The target was a pentapeptide repeat-containing protein from Corynebacterium variabile. Its site lay near the N-terminal end of the sequence shown, where loops and a short strand presented a mixture of hydrophobic side chains, charged groups and exposed backbone.

Target sequence: MTIRTHHAGAPFVGLDLSGADFTTVDLRPFADTSDLPSGDRLIRADFTSTRLHKARFIGVRAPRAIFDQADLTDADCTGADFTQTYAPAAKFTRADLTDADFTGADLTGADFTDATVTGADFTDAYLAGATGLDRT

Starting binder, a nanobody of 117 residues: QVQLQESGGGLVQPGGSLRLSCAASGSTVSGNMVGWYRQAPGKQREPVAISLSNGITGYAEPVKGRFTISRDNAQNKVYLQMNSLKPEDTAVYYCWLYDESRRTPSWGQGTQVTVSS

Folding the sequences together gives this model.
């Protein structure tokens, strides 16, 4: 259950979207026109527990998106905007993260085993418990 | 204003089939993301199936192989074919459209599906 992320319109939670192509798609927070009681009408794209094996996130605009426990094994995330994402325990195993921007992202416990991180920006990211980023 | 009207719900025996239909106005099915959500009693609304604007589809694990989302762009409709229905599929089913140019989601009013002996 991912209560921090939703009122309604969490379109991707728990889906199998393996092989999906989000190349250059705009996933910035979007308006929520449901009958929510609050005045805050912006919601975040939510991939909580979504299976994204071999998905293409090339050049995607996904600032503040949610990848809590998402599985991006073998995904192509080249040049992706993942700034300020919430991605604890996300799996980026063997993902191509060349030039991806994780500035300010929460990557607590995320798995980068065998990922390509050339040019990736982790400035201000939370990396406690993350694996596979042995940058010594 | 985007409006979504669902139809095709009802009472069905386990193992039966239903086809849900969703007619859209105020936006287009073509070029947008569309999908189906469901809400069972006492549970949160959850996605069931989604169709991305490029034709890629995704399904929740419990319905894979049994449910099929499809579009009729000419009639501006979305469908959910539900086969081999089980009691745990009992829920209110909501049509969903995300207007990508406006970055605005919309939901229908829902249609009840009840799977019971």
């Amino acid at each position: 259950m991912t209560i921090r992320t939703h009122h309604a319109g969490a379109p991707f939670v728990g889906l199998d979207l393996s092989g999906a192509d989000f190349t250059t798609v705009d996933l910035r927070p979007f308006a929520d026109t449901s009958d929510l009681p609050s005045g805050d009408r912006l919601i975040r794209a939510d991939f909580t527990s979504t299976r994204l094996h071999k998905a293409r996130f090339i050049g995607v605009r996904a600032p503040r998106a949610i990848f809590d426990q998402a599985d991006l094994t073998d995904a192509d995330c080249t040049g992706a905007d993942f700034t300020q994402t919430y991605a604890p325990a996300a799996k980026f195993t063997r993902a191509d993260l060349t030039d991806a921007d994780f500035t300010g992202a929460d990557l607590t416990g995320a798995d980068f085993t065998d990922a390509t991180v050339t040019g990736a920006d982790f400035t201000d990211a939370y990396l406690a418990g993350a694996t596979g980023l042995d940058r010594t | 204003q985007v409006q979504l009207q669902e139809s095709g719900g009802g009472l069905v025996q386990p193992g039966g089939s239903l086809r849900l239909s969703c007619a859209a106005s105020g936006s287009t099915v073509s070029g947008n993301m569309v999908g189906w959500y469901r809400q069972a009693p006492g549970k949160q609304r959850e996605p069931v199936a989604i169709s991305l604007s490029n034709g890629i589809t995704g399904y929740a694990e419990p319905v894979k192989g049994r449910f099929t989302i499809s579009r009729d762009n000419a009639q501006n409709k979305v469908y959910l074919q539900m086969n081999s229905l089980k009691p745990e599929d009992t829920a209110v089913y909501y049509c969903w459209l995300y207007d990508e140019s406006r970055r605005t989601p919309s939901w229908g009013q829902g249609t009840q599906v009840t799977v019971s002996s």

All structures and binding changes described here were predicted by computation rather than observed. Residues are numbered sequentially along each chain, not by an antibody scheme.

Initially, the binder's framework and CDR2 lay along the target from A8 to F22, while CDR3 reached the stretch from D26 to T33. Each mutant was compared with its parent, the best design up to that point.

The sequence containing T to I at position 57 and G to K at position 58 was predicted to bind far more loosely. The original CDR2 residues had only grazed target D16 and L17. The mutant could not be placed reliably on the target, leaving no new contacts to explain the loss.

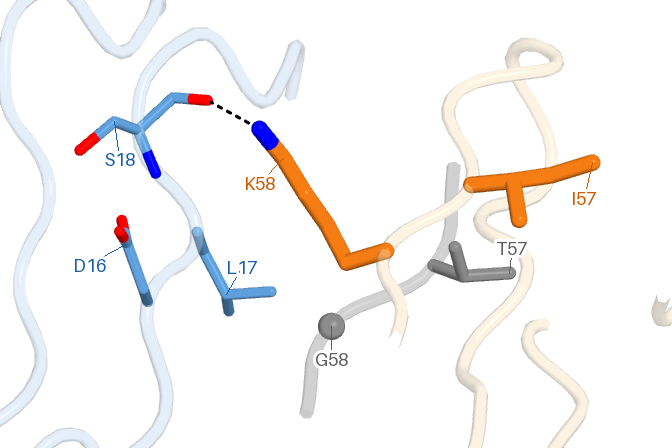
T to I at position 57 and G to K at position 58 beside target D16, L17 and S18, with old side chains gray, new ones orange and target residues blue. Only one of the repeated predictions is pictured each time, with dashes for its possible hydrogen bonds; the text counts only contacts that most of the models share.

When T to N at position 104 was introduced, the computed verdict was essentially no change in binding. Threonine had rested against target T33, whereas asparagine merely brushed target F30. That packing seemed dispensable, and the parent was retained.

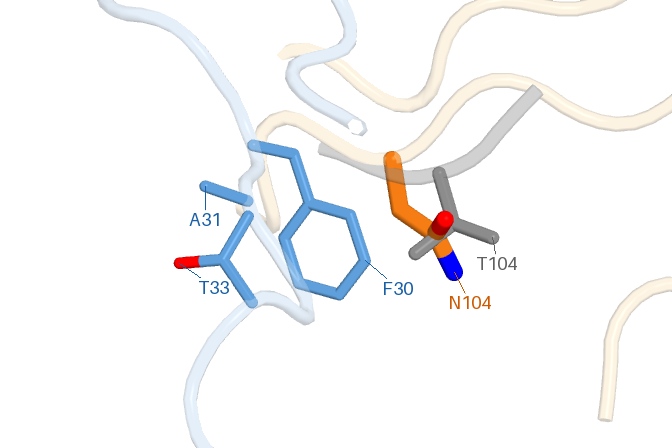
T to N at position 104, with target F30, A31 and T33.

The mutant with Y to W at position 59 and S to G at position 106 was modelled as binding about as strongly as the parent. Either aromatic residue hydrogen-bonded to target D16 backbone to backbone, an interaction needing no particular side chain. Glycine gave up a glancing contact with target T33. Neither mutation was kept.

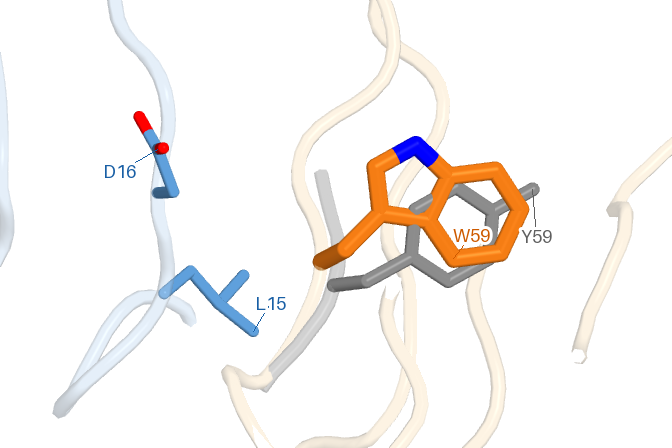
Y to W at position 59, with target L15 and D16.

With Y to N at position 98, the binder was expected to bind far less tightly. This CDR3 tyrosine had packed against target F30, and the mutant had no dependable bound arrangement. A small polar amide was probably a poor partner for the phenyl ring.

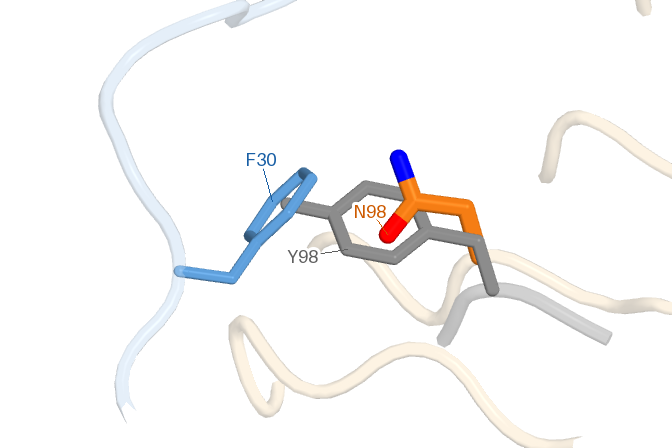
Y to N at position 98, with target F30.

Y to W at position 98, together with R to K at position 103, gave a worse predicted binder. Tryptophan still met target F30. Lysine preserved the salt bridge to target D26 but lost arginine's packing against R28 and its hydrogen bond to the P29 backbone. Charge alone appeared insufficient, although the two mutations were not separated.

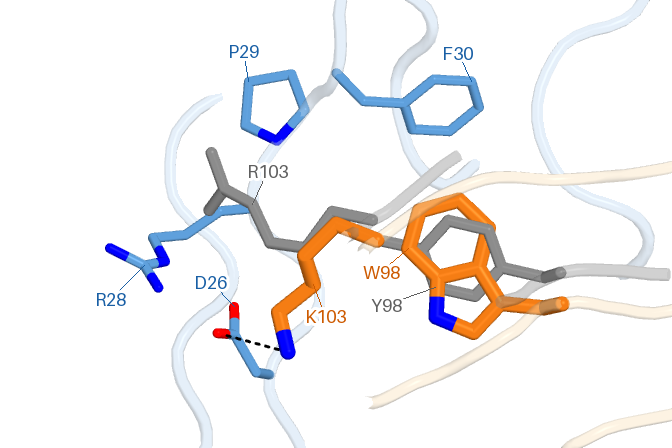
Y to W at position 98 and R to K at position 103, with target D26, R28, P29 and F30.

For L to W at position 52 with Y to H at position 59, the prediction was sharply reduced binding. Leucine had lain against target F22, and tyrosine had bonded to the target backbone at D16. A bulky indole may have crowded the interface, but no trustworthy complex emerged and neither mutation could be singled out.

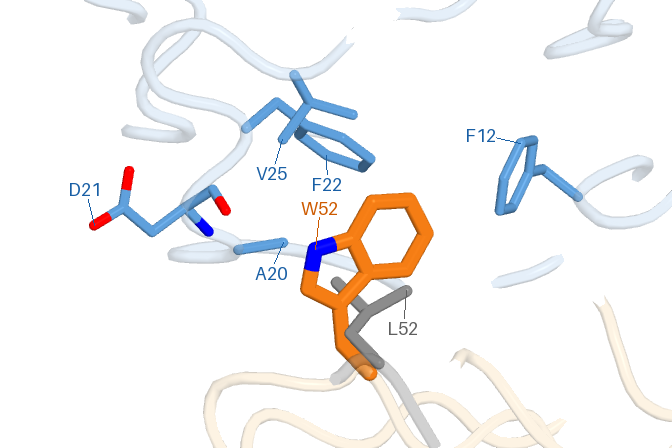
L to W at position 52, with target F12, F22 and V25.

The sequence containing R to Y at position 103 was predicted to bind more loosely. Tyrosine packed against target R28 and F30 and hydrogen-bonded to R28, removing a close pairing of positive charges. This apparently did not repay the loss of arginine's salt bridge to target D26 and its bond to the P29 backbone.

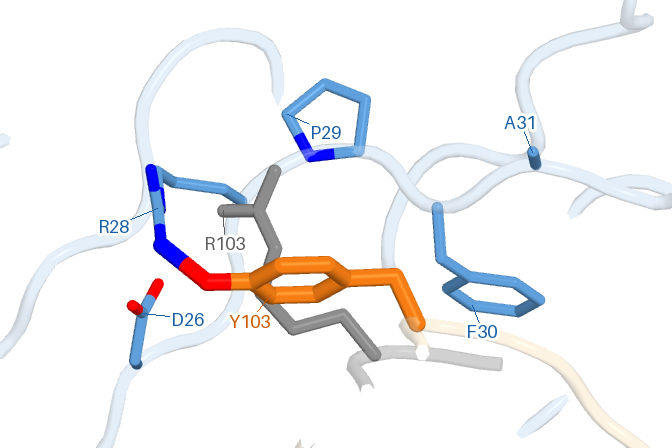
R to Y at position 103, with target D26, R28, P29 and F30.

When P to S at position 105 was introduced, the computed verdict was improved binding. Proline had packed against target F30 and A31 and bonded through its backbone to T33. Serine stayed against F30 and formed backbone-to-backbone hydrogen bonds with A31 and T33. Unlike proline, it has an amide hydrogen to donate, which plausibly let CDR3 pair with the target strand. Nearby, binder S106 and W107 gained hydrogen bonds to target T33 and D32, respectively. This mutant became the parent.

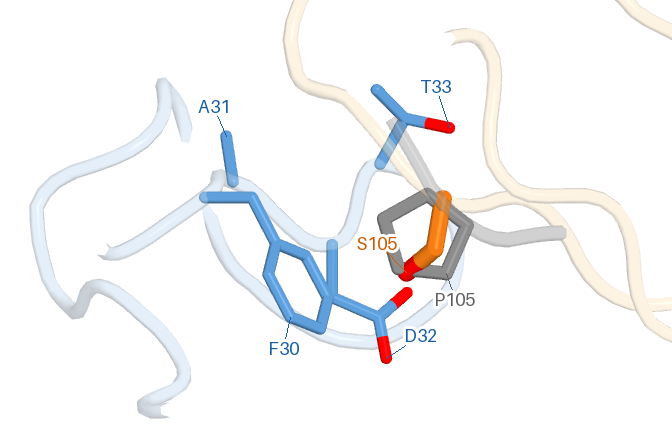
P to S at position 105, with target F30, A31, D32 and T33.

The mutant with T to D at position 104 was modelled as binding less strongly than the new parent. Both residues lay against target A31 and T33, so packing did not explain the difference. A carboxylate may have been unwelcome near the target's acidic groups.

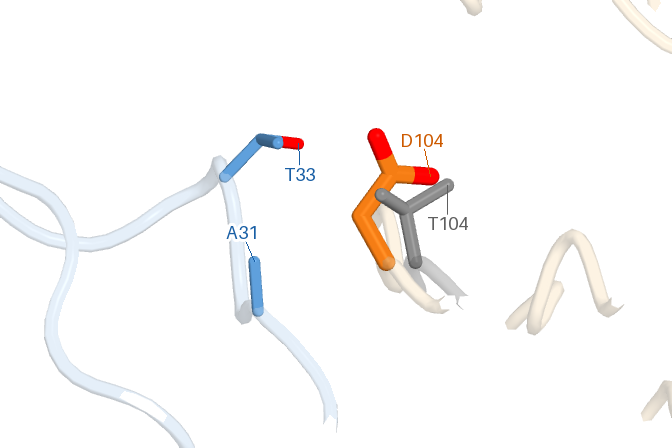
T to D at position 104, with target A31 and T33.

With I to M at position 50, the binder was expected to bind about as tightly. Methionine lost touch with target L17 but still covered P11, F12 and L15, suggesting that this hydrophobic patch accepted either shape. Isoleucine was retained.

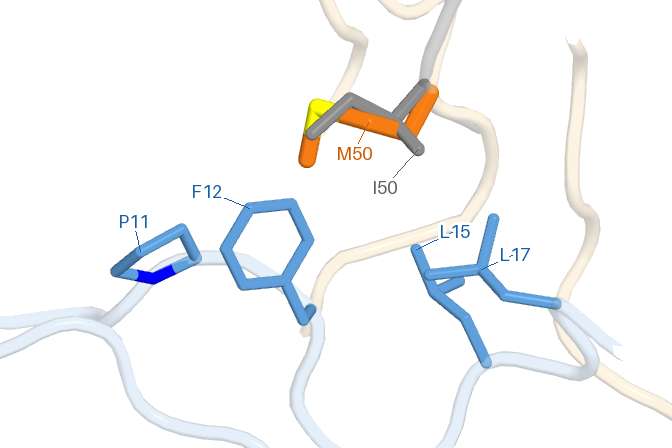
I to M at position 50, with target P11, F12, L15 and L17.

Y to T at position 98, combined with S to V at position 105, left predicted binding about the same. Threonine still touched target F30, while valine kept the backbone pairing and added packing against target D32 and I43. A ring at position 98 was therefore not essential in this setting, though gains and losses may have cancelled. The parent stood.

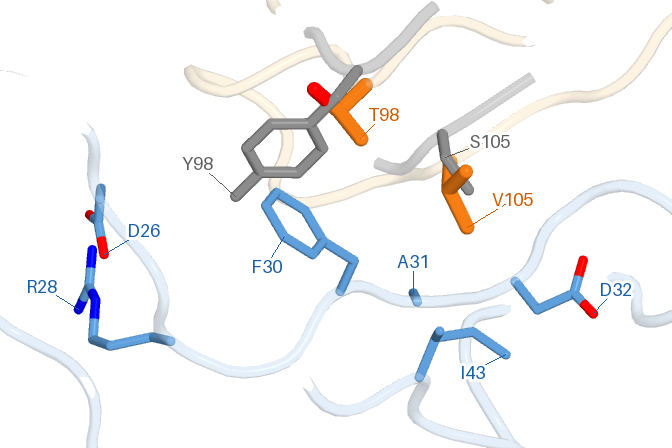
Y to T at position 98 and S to V at position 105, with target F30, A31, D32 and I43.

For G to R at position 58, the prediction was greatly reduced binding. Where glycine had skimmed target L15 to L17, arginine pressed against D16 and L17 and bonded to the S18 backbone. Elsewhere, binder Y37 and N54 lost hydrogen bonds to target A10 and D21, and binder P47 left target V13. Making room for the side chain apparently disturbed the wider interface.

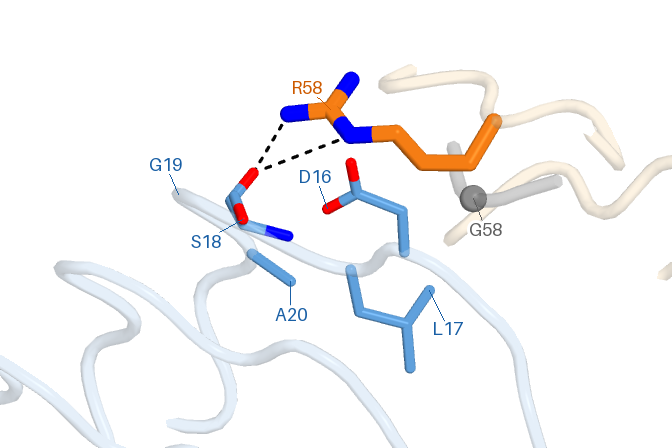
G to R at position 58, with target D16, L17 and S18.

The sequence containing Y to F at position 98 and T to R at position 104 was predicted to bind more tightly. Phenylalanine maintained contact with target F30 without the hydroxyl. Arginine kept the packing against target A31 and T33 and added a salt bridge to D40, while binder R103 gained bonds to the target backbone at D26 and R28. A benefit from positive charge would fit the earlier result with aspartate, but neither mutation was tested alone. Both were carried forward.

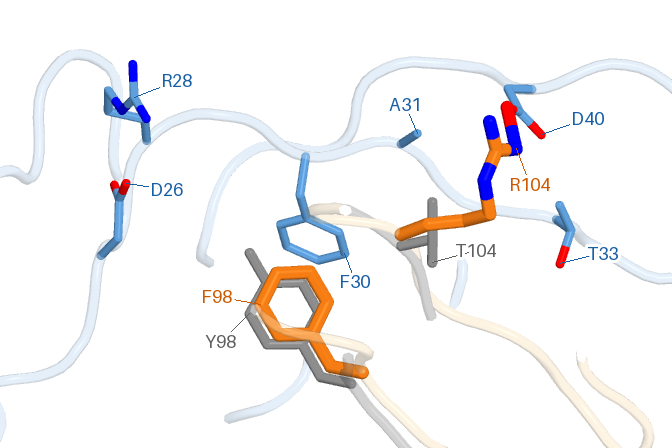
Y to F at position 98 and T to R at position 104, with target F30, A31, T33 and D40.

When N to G at position 54 was introduced, the computed verdict was little change in binding. Asparagine's hydrogen bond to the backbone of target D21 disappeared without replacement, so it seemed to contribute little on balance. The mutation was not adopted.

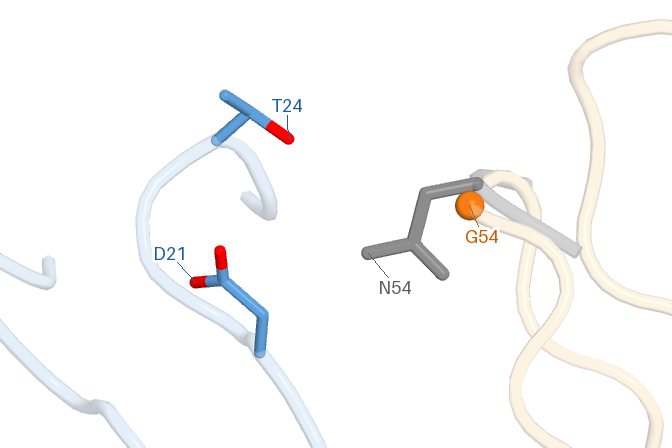
N to G at position 54, with target D21 and T24.

The mutant with G to W at position 58 was modelled as binding far less strongly than the parent. Tryptophan lay against target L15 and D16, which glycine had scarcely reached, but the binder shifted. Its Y37, P47 and I50 lost packing against target A10, V13 and F12, respectively. New contacts around target A20 to F22 apparently could not compensate, again suggesting too little room at position 58.

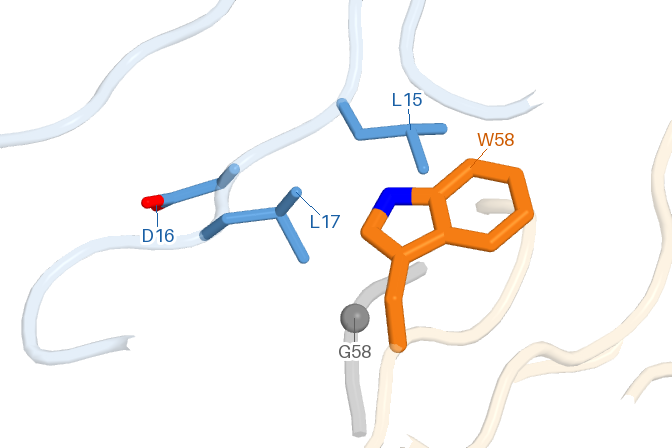
G to W at position 58, with target L15, D16 and L17.

With I to D at position 56, the binder was expected to bind more tightly. Aspartate preserved isoleucine's contact with target A20 and added a hydrogen bond to the D21 backbone, something a hydrocarbon side chain cannot offer. That bond probably outweighed the loss of contact between binder Y37 and target P11. This mutant became the parent.

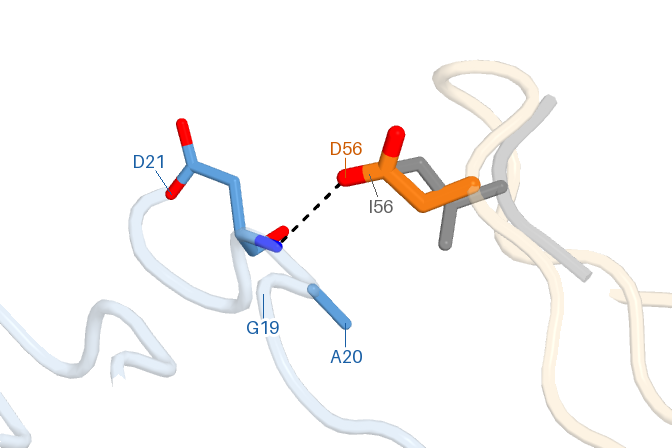
I to D at position 56, with target G19, A20 and D21.

R to G at position 103 gave a worse predicted binder. Only the backbone bond to target A31 survived at this position. Gone were the salt bridge to target D26, the packing against D26, R28 and F30, and the bonds to the backbone of D26, R28 and P29, which likely accounted for the decline.

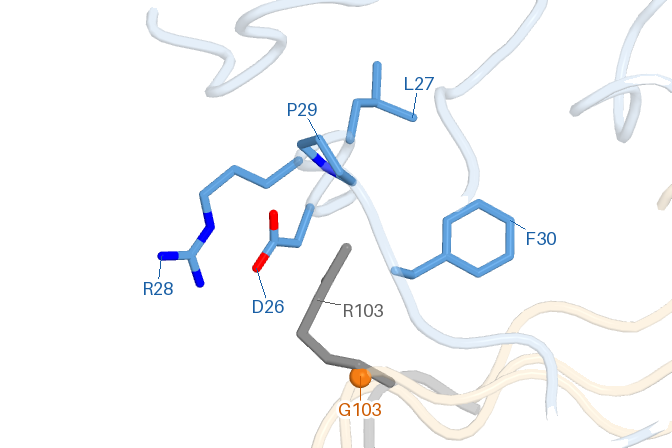
R to G at position 103, with target D26, R28, P29 and F30.

The best design thus carried I to D at position 56, Y to F at position 98, T to R at position 104 and P to S at position 105. It was predicted to bind far better than the starting nanobody, with a confidently modelled interface.

Final sequence: QVQLQESGGGLVQPGGSLRLSCAASGSTVSGNMVGWYRQAPGKQREPVAISLSNGDTGYAEPVKGRFTISRDNAQNKVYLQMNSLKPEDTAVYYCWLFDESRRRSSWGQGTQVTVSS

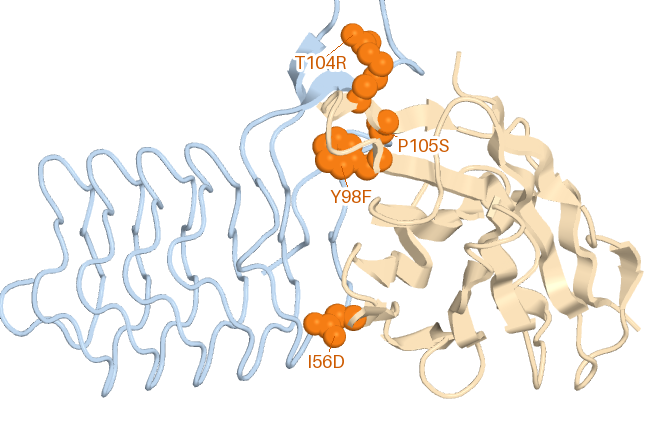
The final complex, with the target pale blue, the binder pale orange and side chains differing from the start as orange spheres.

Overall, the predictions favored a CDR3 that paired with the target backbone at A31 and T33, with serine rather than proline at binder position 105. They favored arginine at 103, where it engaged target D26 and the adjoining backbone, and the combination of arginine at 104 facing target D40 with phenylalanine at 98 against target F30. In CDR2, they favored aspartate at 56 beside the target D21 backbone and glycine at 58, while hydrophobic residues at 50 and 52 covered target P11, F12, L15 and F22. They weighed against large side chains at binder position 58, asparagine at 98, aspartate at 104 and replacement of arginine at 103, and less certainly against tryptophan at 52.